The target is a YqcC-like domain-containing protein from Erwiniaceae: MSREQQIQERLLAIESLLKQAGLWQSVAPNSEAFTSTEPFCLDTMTPLQWLQWVFLPRMQALLDAAAPLPVALAIGPYYEVWLEGEIPERAALLHRLNAFDQLFESPN

The starting binder is a 116-residue nanobody: QLQLVESGGGLVQAGGSMRLSCAASGTISPYLMGWHRQAPGKQRELVAKIFLERTSYDDSVKGRFTISRDNTKNTVYLQMNSLKVEDTAVYYCAAISPDFGADRYWGQGTQVTVSS

The site combines two target loop segments, E38 to L42 and L69 to A74, with helical residues that include W50, F55, M59, P77, Y78, V81 and W82. The nanobody's CDR1 lies against P77 and Y78, CDR2 covers the area around V81 and W82, and CDR3 reaches both loops and W50. Numbering is sequential along each chain and follows no antibody scheme.

All structures and changes in binding are computed, not measured. Each variant is built on and compared with the best design so far, called the template.

## Variant 1: F51S, R54N, R104L

With F51S, R54N and R104L, predicted binding drops. In the template, binder F51 packs against target F40, L42, Y78, V81 and W82, while binder R54 forms a salt bridge with target E84 and R104 only grazes target P77. The variant cannot be placed reliably. Small polar side chains probably leave the hydrophobic patch uncovered, although no substitution is tested alone here.

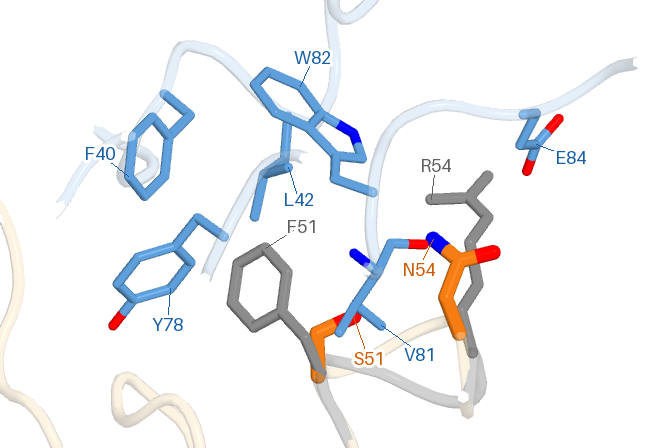
F51S and R54N overlaid on the template's pose, with old side chains in gray, new ones in orange, and target F40, L42, Y78, V81, W82 and E84 in blue. Dashes in these pictures mark polar contacts in a single prediction; some don't hold up in repeat predictions, and the text doesn't count them.

## Variant 2: L52D, S56R, D103N

Should L52D, S56R and D103N be adopted, the target is expected to be held about as tightly. Binder D52 loses most of the leucine's contact with target L42. R56 packs against target E80 but approaches the like charge of target R90, and N103 brushes target P107. The pose shifts, trading one backbone hydrogen bond for another. Gains and losses may cancel, and the template stays.

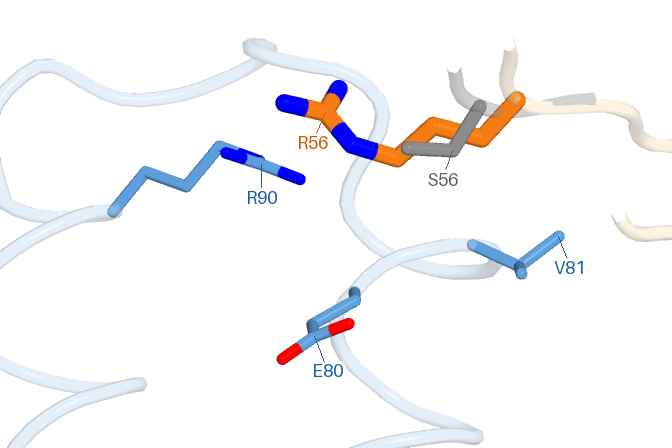
S56R beside target E80, V81 and R90.

## Variant 3: D99F

Set against the template, the D99F variant is predicted to bind more weakly. Binder D99, in CDR3, lies in light contact with target P39, F40 and W50. These nonpolar neighbors might seem to suit phenylalanine, but no dependable pose emerges. The ring may be too bulky, or the position may need a polar group.

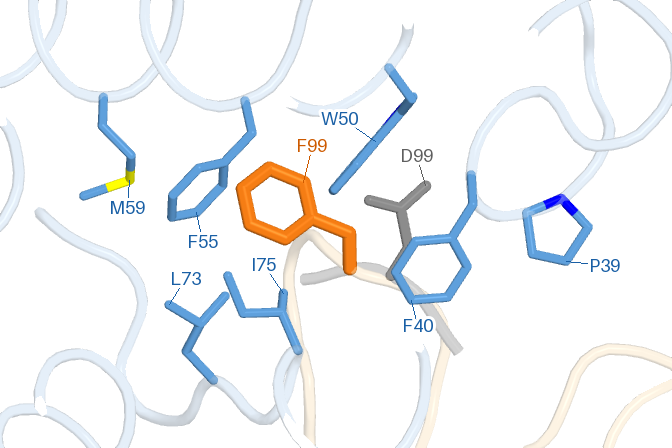
D99F among target P39, F40, W50, F55, M59, L73 and I75.

## Variant 4: Y31W, D103Y, R104L

The variant carrying Y31W, D103Y and R104L is compared with the template, and its modelled binding is judged worse. All three positions are peripheral: binder Y31 grazes target Y78, R104 grazes target P77, and D103 has no stable partner. These sparse contacts do not explain the loss, and the variant's placement is uncertain.

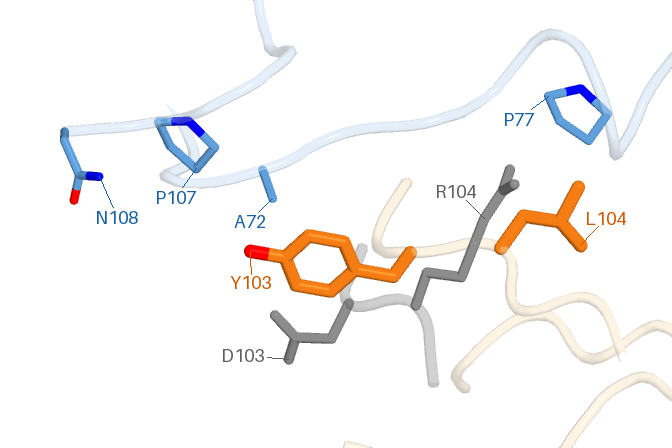
D103Y and R104L near target A72, P77, P107 and N108.

## Variant 5: S56D, G101E, D103E

Once S56D, G101E and D103E are made, the binder is predicted to grip the target far more tightly. In CDR3, G101 hardly meets the target, whereas E101 packs against target P70 and V71 and hydrogen-bonds to the backbone of V71 and A72. Binder E103 brushes target P107, against which A102 now also rests. Binder D56 sits near the like charge of target E80.

A carboxylate suits a loop's exposed backbone NH groups, so E101 is a plausible source of the gain, though this variant does not isolate it. All three substitutions enter the template.

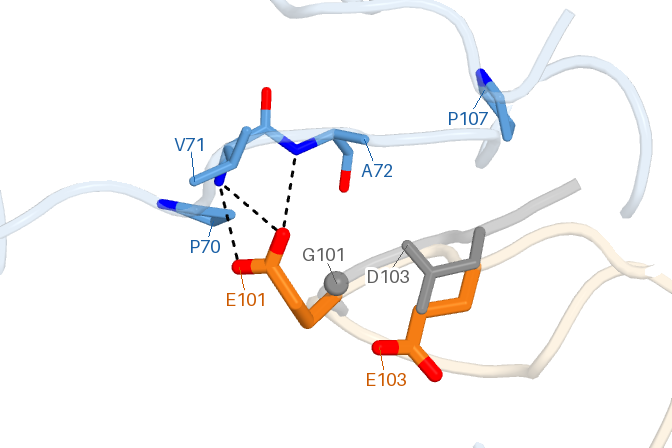
G101E and D103E with target P70, V71, A72 and P107.

## Variant 6: R54D

If R54D goes ahead, the template is expected to remain by far the better binder. In CDR2, R54 lies along target V81 and W82 and pairs with target E84. The variant has no trustworthy pose, but aspartate probably costs twice: it is too short for that packing, and it puts a negative charge near the glutamate.

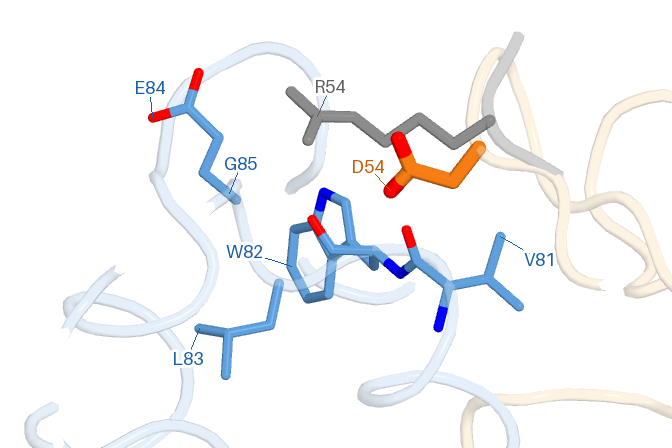
R54D overlaid on the template's pose, near target V81, W82 and E84.

## Variant 7: Y31H, D99Y, E101T

With Y31H, D99Y and E101T, computed binding drops sharply. Binder Y31 and D99 make only glancing contacts, while E101 bonds to the backbone of target V71 and A72. No reliable pose is found. Threonine probably cannot reach that backbone, and tyrosine may repeat the difficulty of D99F, but the effects cannot be separated.

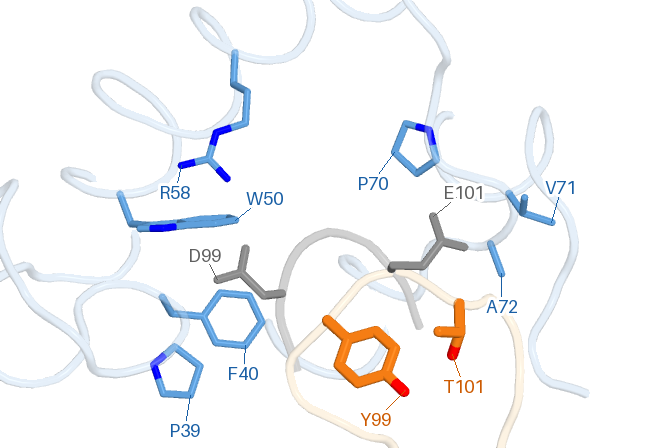
E101T and D99Y overlaid on the template's pose, with target P39, F40, W50, P70, V71 and A72.

## Variant 8: S97T

Should S97T be adopted, the target is predicted to be held more tightly. Serine and threonine at this CDR3 position both just graze target Y78, so direct contact does not explain the gain. Nearby, however, binder D99 now packs against target P39 and hydrogen-bonds to the backbone of F40. The β-branched threonine may steady CDR3 in a shape that allows this. S97T is carried forward.

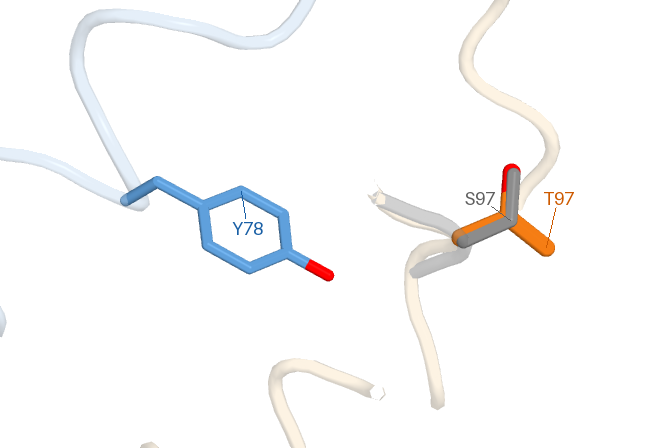
S97T next to target Y78.

## Variant 9: E101V

Set against the template, the E101V variant is predicted to bind far more weakly. Valine only skims target P70 and A72, and its side chain cannot replace the glutamate's hydrogen bonds to the V71 and A72 backbone. Binder D99 also loses its bond to target F40, and F100 its packing against target W50, although T97 gains a backbone bond to target Y78. This single substitution suggests that E101 anchors much of CDR3.

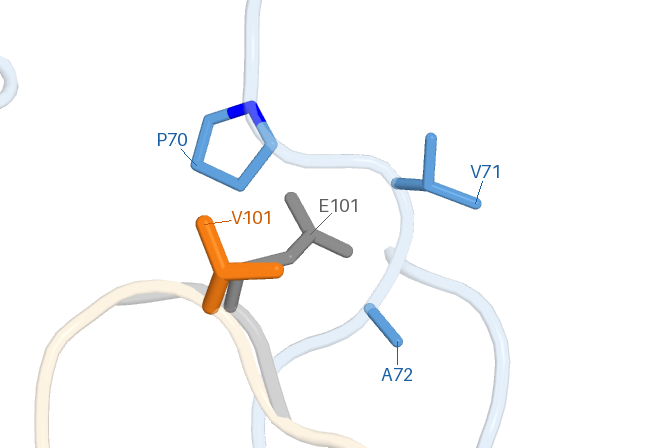
E101V beside target P70, V71 and A72.

## Variant 10: T97S, E101A

The variant carrying T97S and E101A is compared with the template, and its modelled binding is judged far worse. T97S undoes a favorable substitution, and alanine removes the carboxylate that engages the backbone of target V71 and A72. Both probably contribute, though there is no dependable pose to show how.

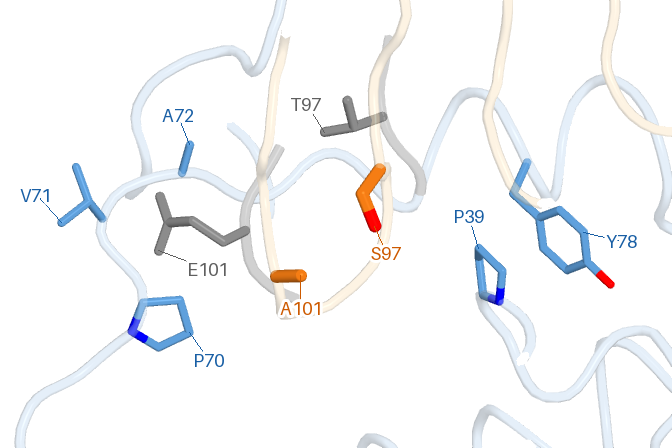
E101A and T97S with target P39, P70, V71, A72 and Y78.

## Variant 11: P30S, D99E

Once P30S and D99E are made, the binder is expected to grip the target more tightly. In CDR1, S30 rests against target P39, which the proline only brushed. Binder E99 keeps the hydrogen bond to the target F40 backbone and extends its packing from P39 to F40 and W50, while E101 gives up a bond to the target A72 backbone.

The extra methylene at position 99 may improve reach while preserving the polar tip, but either substitution could be responsible. Both join the template.

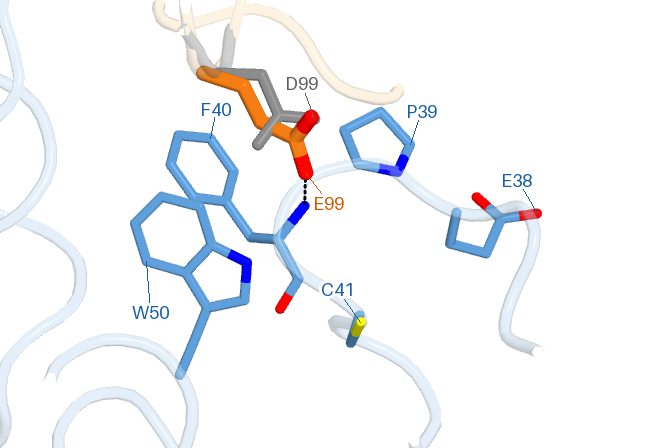
D99E with target E38, P39, F40, C41 and W50.

## Variant 12: K49L

If K49L goes ahead, the template is predicted to stay the better binder. In CDR2, K49 forms a salt bridge with target E80, hydrogen-bonds to the backbone of P77 and packs against V81. Leucine keeps only the V81 contact. Binder L32 also gains contact with V81, while R104 loses a bond to the target P107 backbone. Nonpolar packing apparently cannot replace the lysine's charged amine.

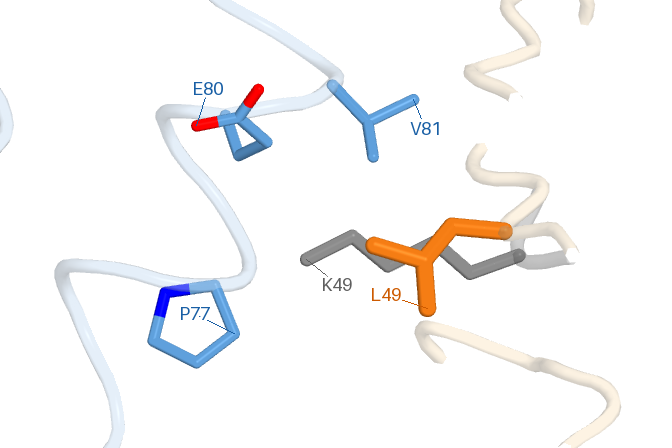
K49L beside target P77, E80 and V81.

## Variant 13: A102F

With A102F, predicted binding holds about steady. Binder A102 touches target L73 and P107 and shares a backbone hydrogen bond with A72. Phenylalanine spreads across target F40, A72 to I75, and Y78, but lacks that bond. Binder F100 also loses contact with target M59 and P70, and E101 with P70, while T97 gains a backbone bond to target Y78. The ring seems to win its contacts at its neighbors' expense, and the template keeps alanine.

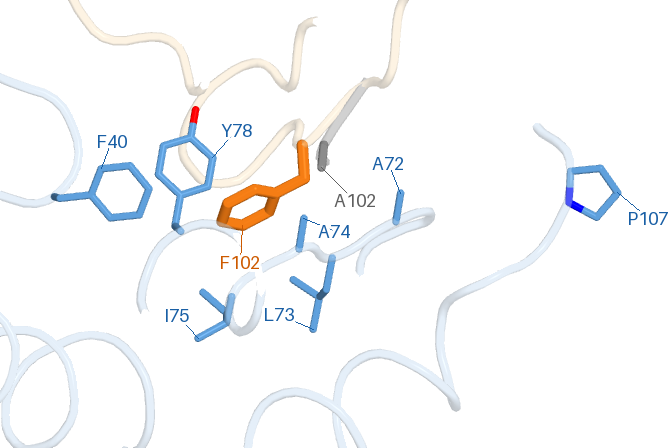
A102F among target F40, A72, L73, A74, I75, Y78 and P107.

## Variant 14: S30G, E99D

Should S30G and E99D be adopted, the target is expected to be held more weakly. Binder G30 retains only faint contact with target P39. The shorter D99 loses the firm packing against target P39, F40 and W50, along with the bond to the F40 backbone. Contacts elsewhere change in both directions. A looser hold on this target loop is the likely cause, with each substitution's share unresolved.

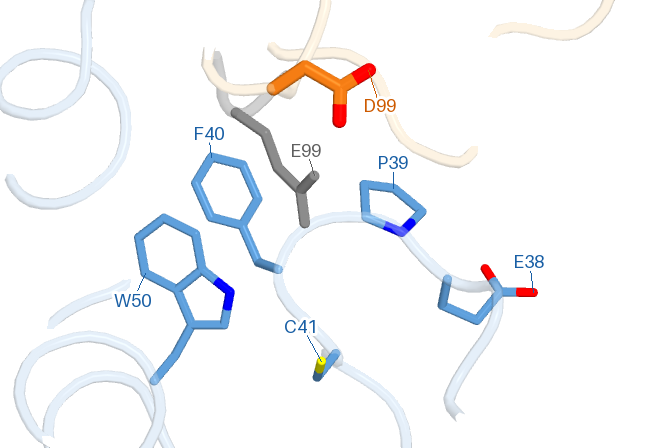
E99D with target E38, P39, F40, C41 and W50.

## Variant 15: R54M, P98Y

Set against the template, the variant with R54M and P98Y is predicted to bind far more weakly. In this template, binder R54 packs against target V81, W82 and E84, and P98 against target P39, F40 and Y78. The variant cannot be placed with confidence. Methionine keeps much of arginine's length without its charge, and tyrosine replaces a compact, rigid residue with a bulky one. Either could disturb the interface.

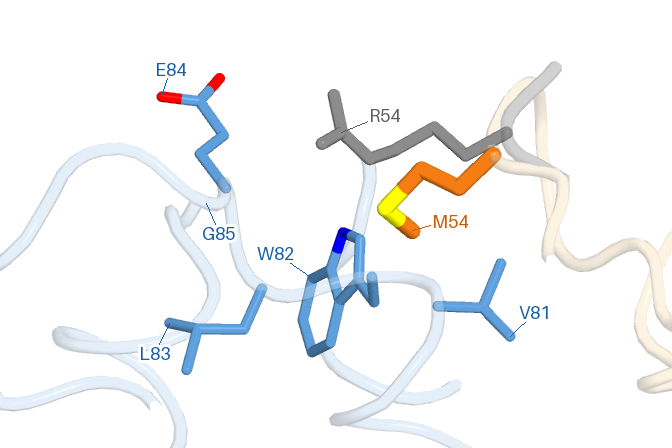
R54M overlaid on the template's pose, near target V81, W82 and E84.

## Variant 16: L32V, R54S, E101P

The variant carrying L32V, R54S and E101P is compared with the template, and its modelled binding is judged far worse. No reliable pose results, and every CDR is altered. Valine shortens the side chain lying against target P77 and Y78, and serine shortens the one along target V81 and W82. Proline has neither a carboxylate nor a backbone NH to offer target V71 and A72. Several losses probably add up.

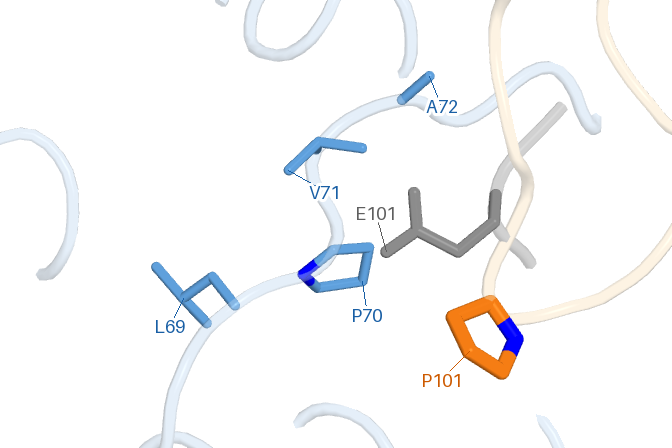
E101P beside target L69, P70, V71 and A72.

## Variant 17: R54I, P98V, E103Y

Once R54I, P98V and E103Y are made, the binder is predicted to grip the target far more loosely. The new contacts are unknown because the pose is uncertain. Isoleucine removes the positive charge near target E84, and valine may relax the CDR3 turn that meets target P39, F40 and Y78. Binder E103 only brushes target P107, although an effect of the tyrosine cannot be excluded.

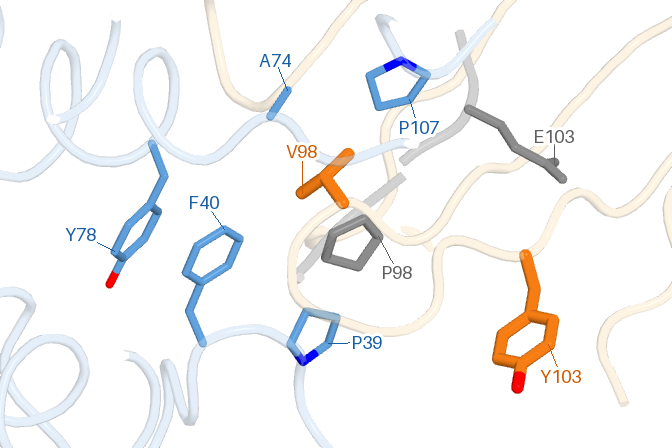
P98V and E103Y with target P39, F40, A74, Y78 and P107.

## Variant 18: R54S, P98A, E99D

If R54S, P98A and E99D go ahead, the template is expected to remain much the better binder. Binder S54 reaches target V81 but no longer W82 or E84, A98 only skims target P39 and Y78, and F51 loses contact with target F40. Here D99 keeps the glutamate's contacts, which points toward lost packing at binder positions 54 and 98 without isolating either.

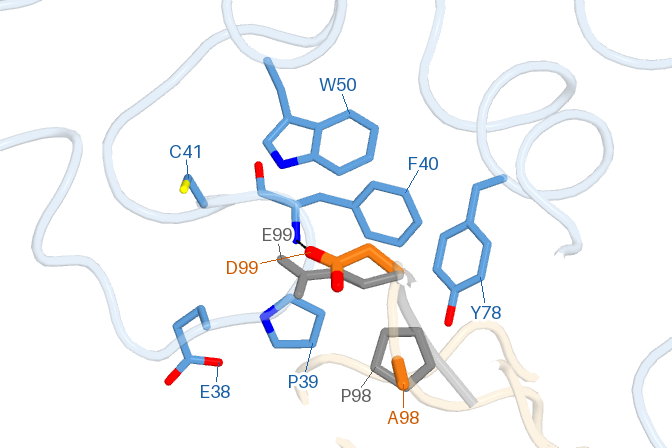
E99D and P98A with target P39, F40, W50 and Y78.

## The resulting design

The best design overall is variant 11: QLQLVESGGGLVQAGGSMRLSCAASGTISSYLMGWHRQAPGKQRELVAKIFLERTDYDDSVKGRFTISRDNTKNTVYLQMNSLKVEDTAVYYCAAITPEFEAERYWGQGTQVTVSS

It differs from the start by P30S, S56D, S97T, D99E, G101E and D103E. It is predicted to bind far better than the start, and its interface is modelled with confidence.

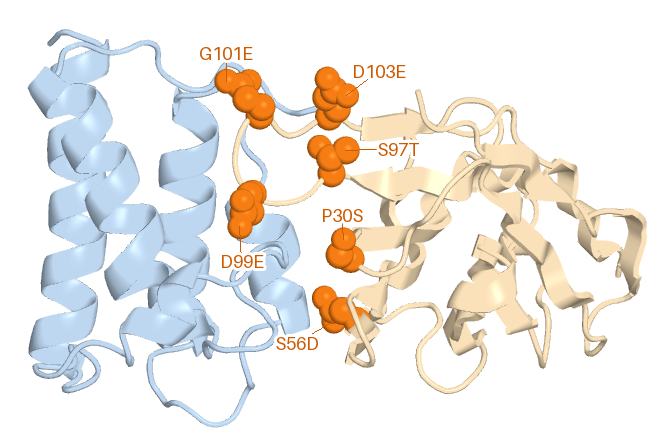
The whole final complex, with the target in pale blue, the binder in pale orange and side chains that differ from the start as orange spheres.

## What the target wants from a binder

The predictions favor a CDR3 that hydrogen-bonds to the backbone of both target loops, with glutamate at binder position 101 for target V71 and A72, and at 99 for target F40. Between them, binder F100, which is never varied, sets an aromatic ring against target W50, F55 and M59. Threonine is preferred to serine at 97. Proline appears to suit 98, although it is only replaced alongside other residues, and serine at 30 adds contact with target P39.

In CDR2, the predictions favor long, positively charged side chains at 49 and 54, which lie against target V81 near the acidic E80 and E84. The aromatic F51 and the aliphatic L32 and I96 of the binder cover the hydrophobic surface around target Y78.

The predictions argue against short or nonpolar residues at 101, aromatic rings at 99, leucine at 49 and replacement of R54, notably by aspartate. A larger ring at 102 brings no predicted gain, so added bulk appears less useful here than polar groups that reach their partners.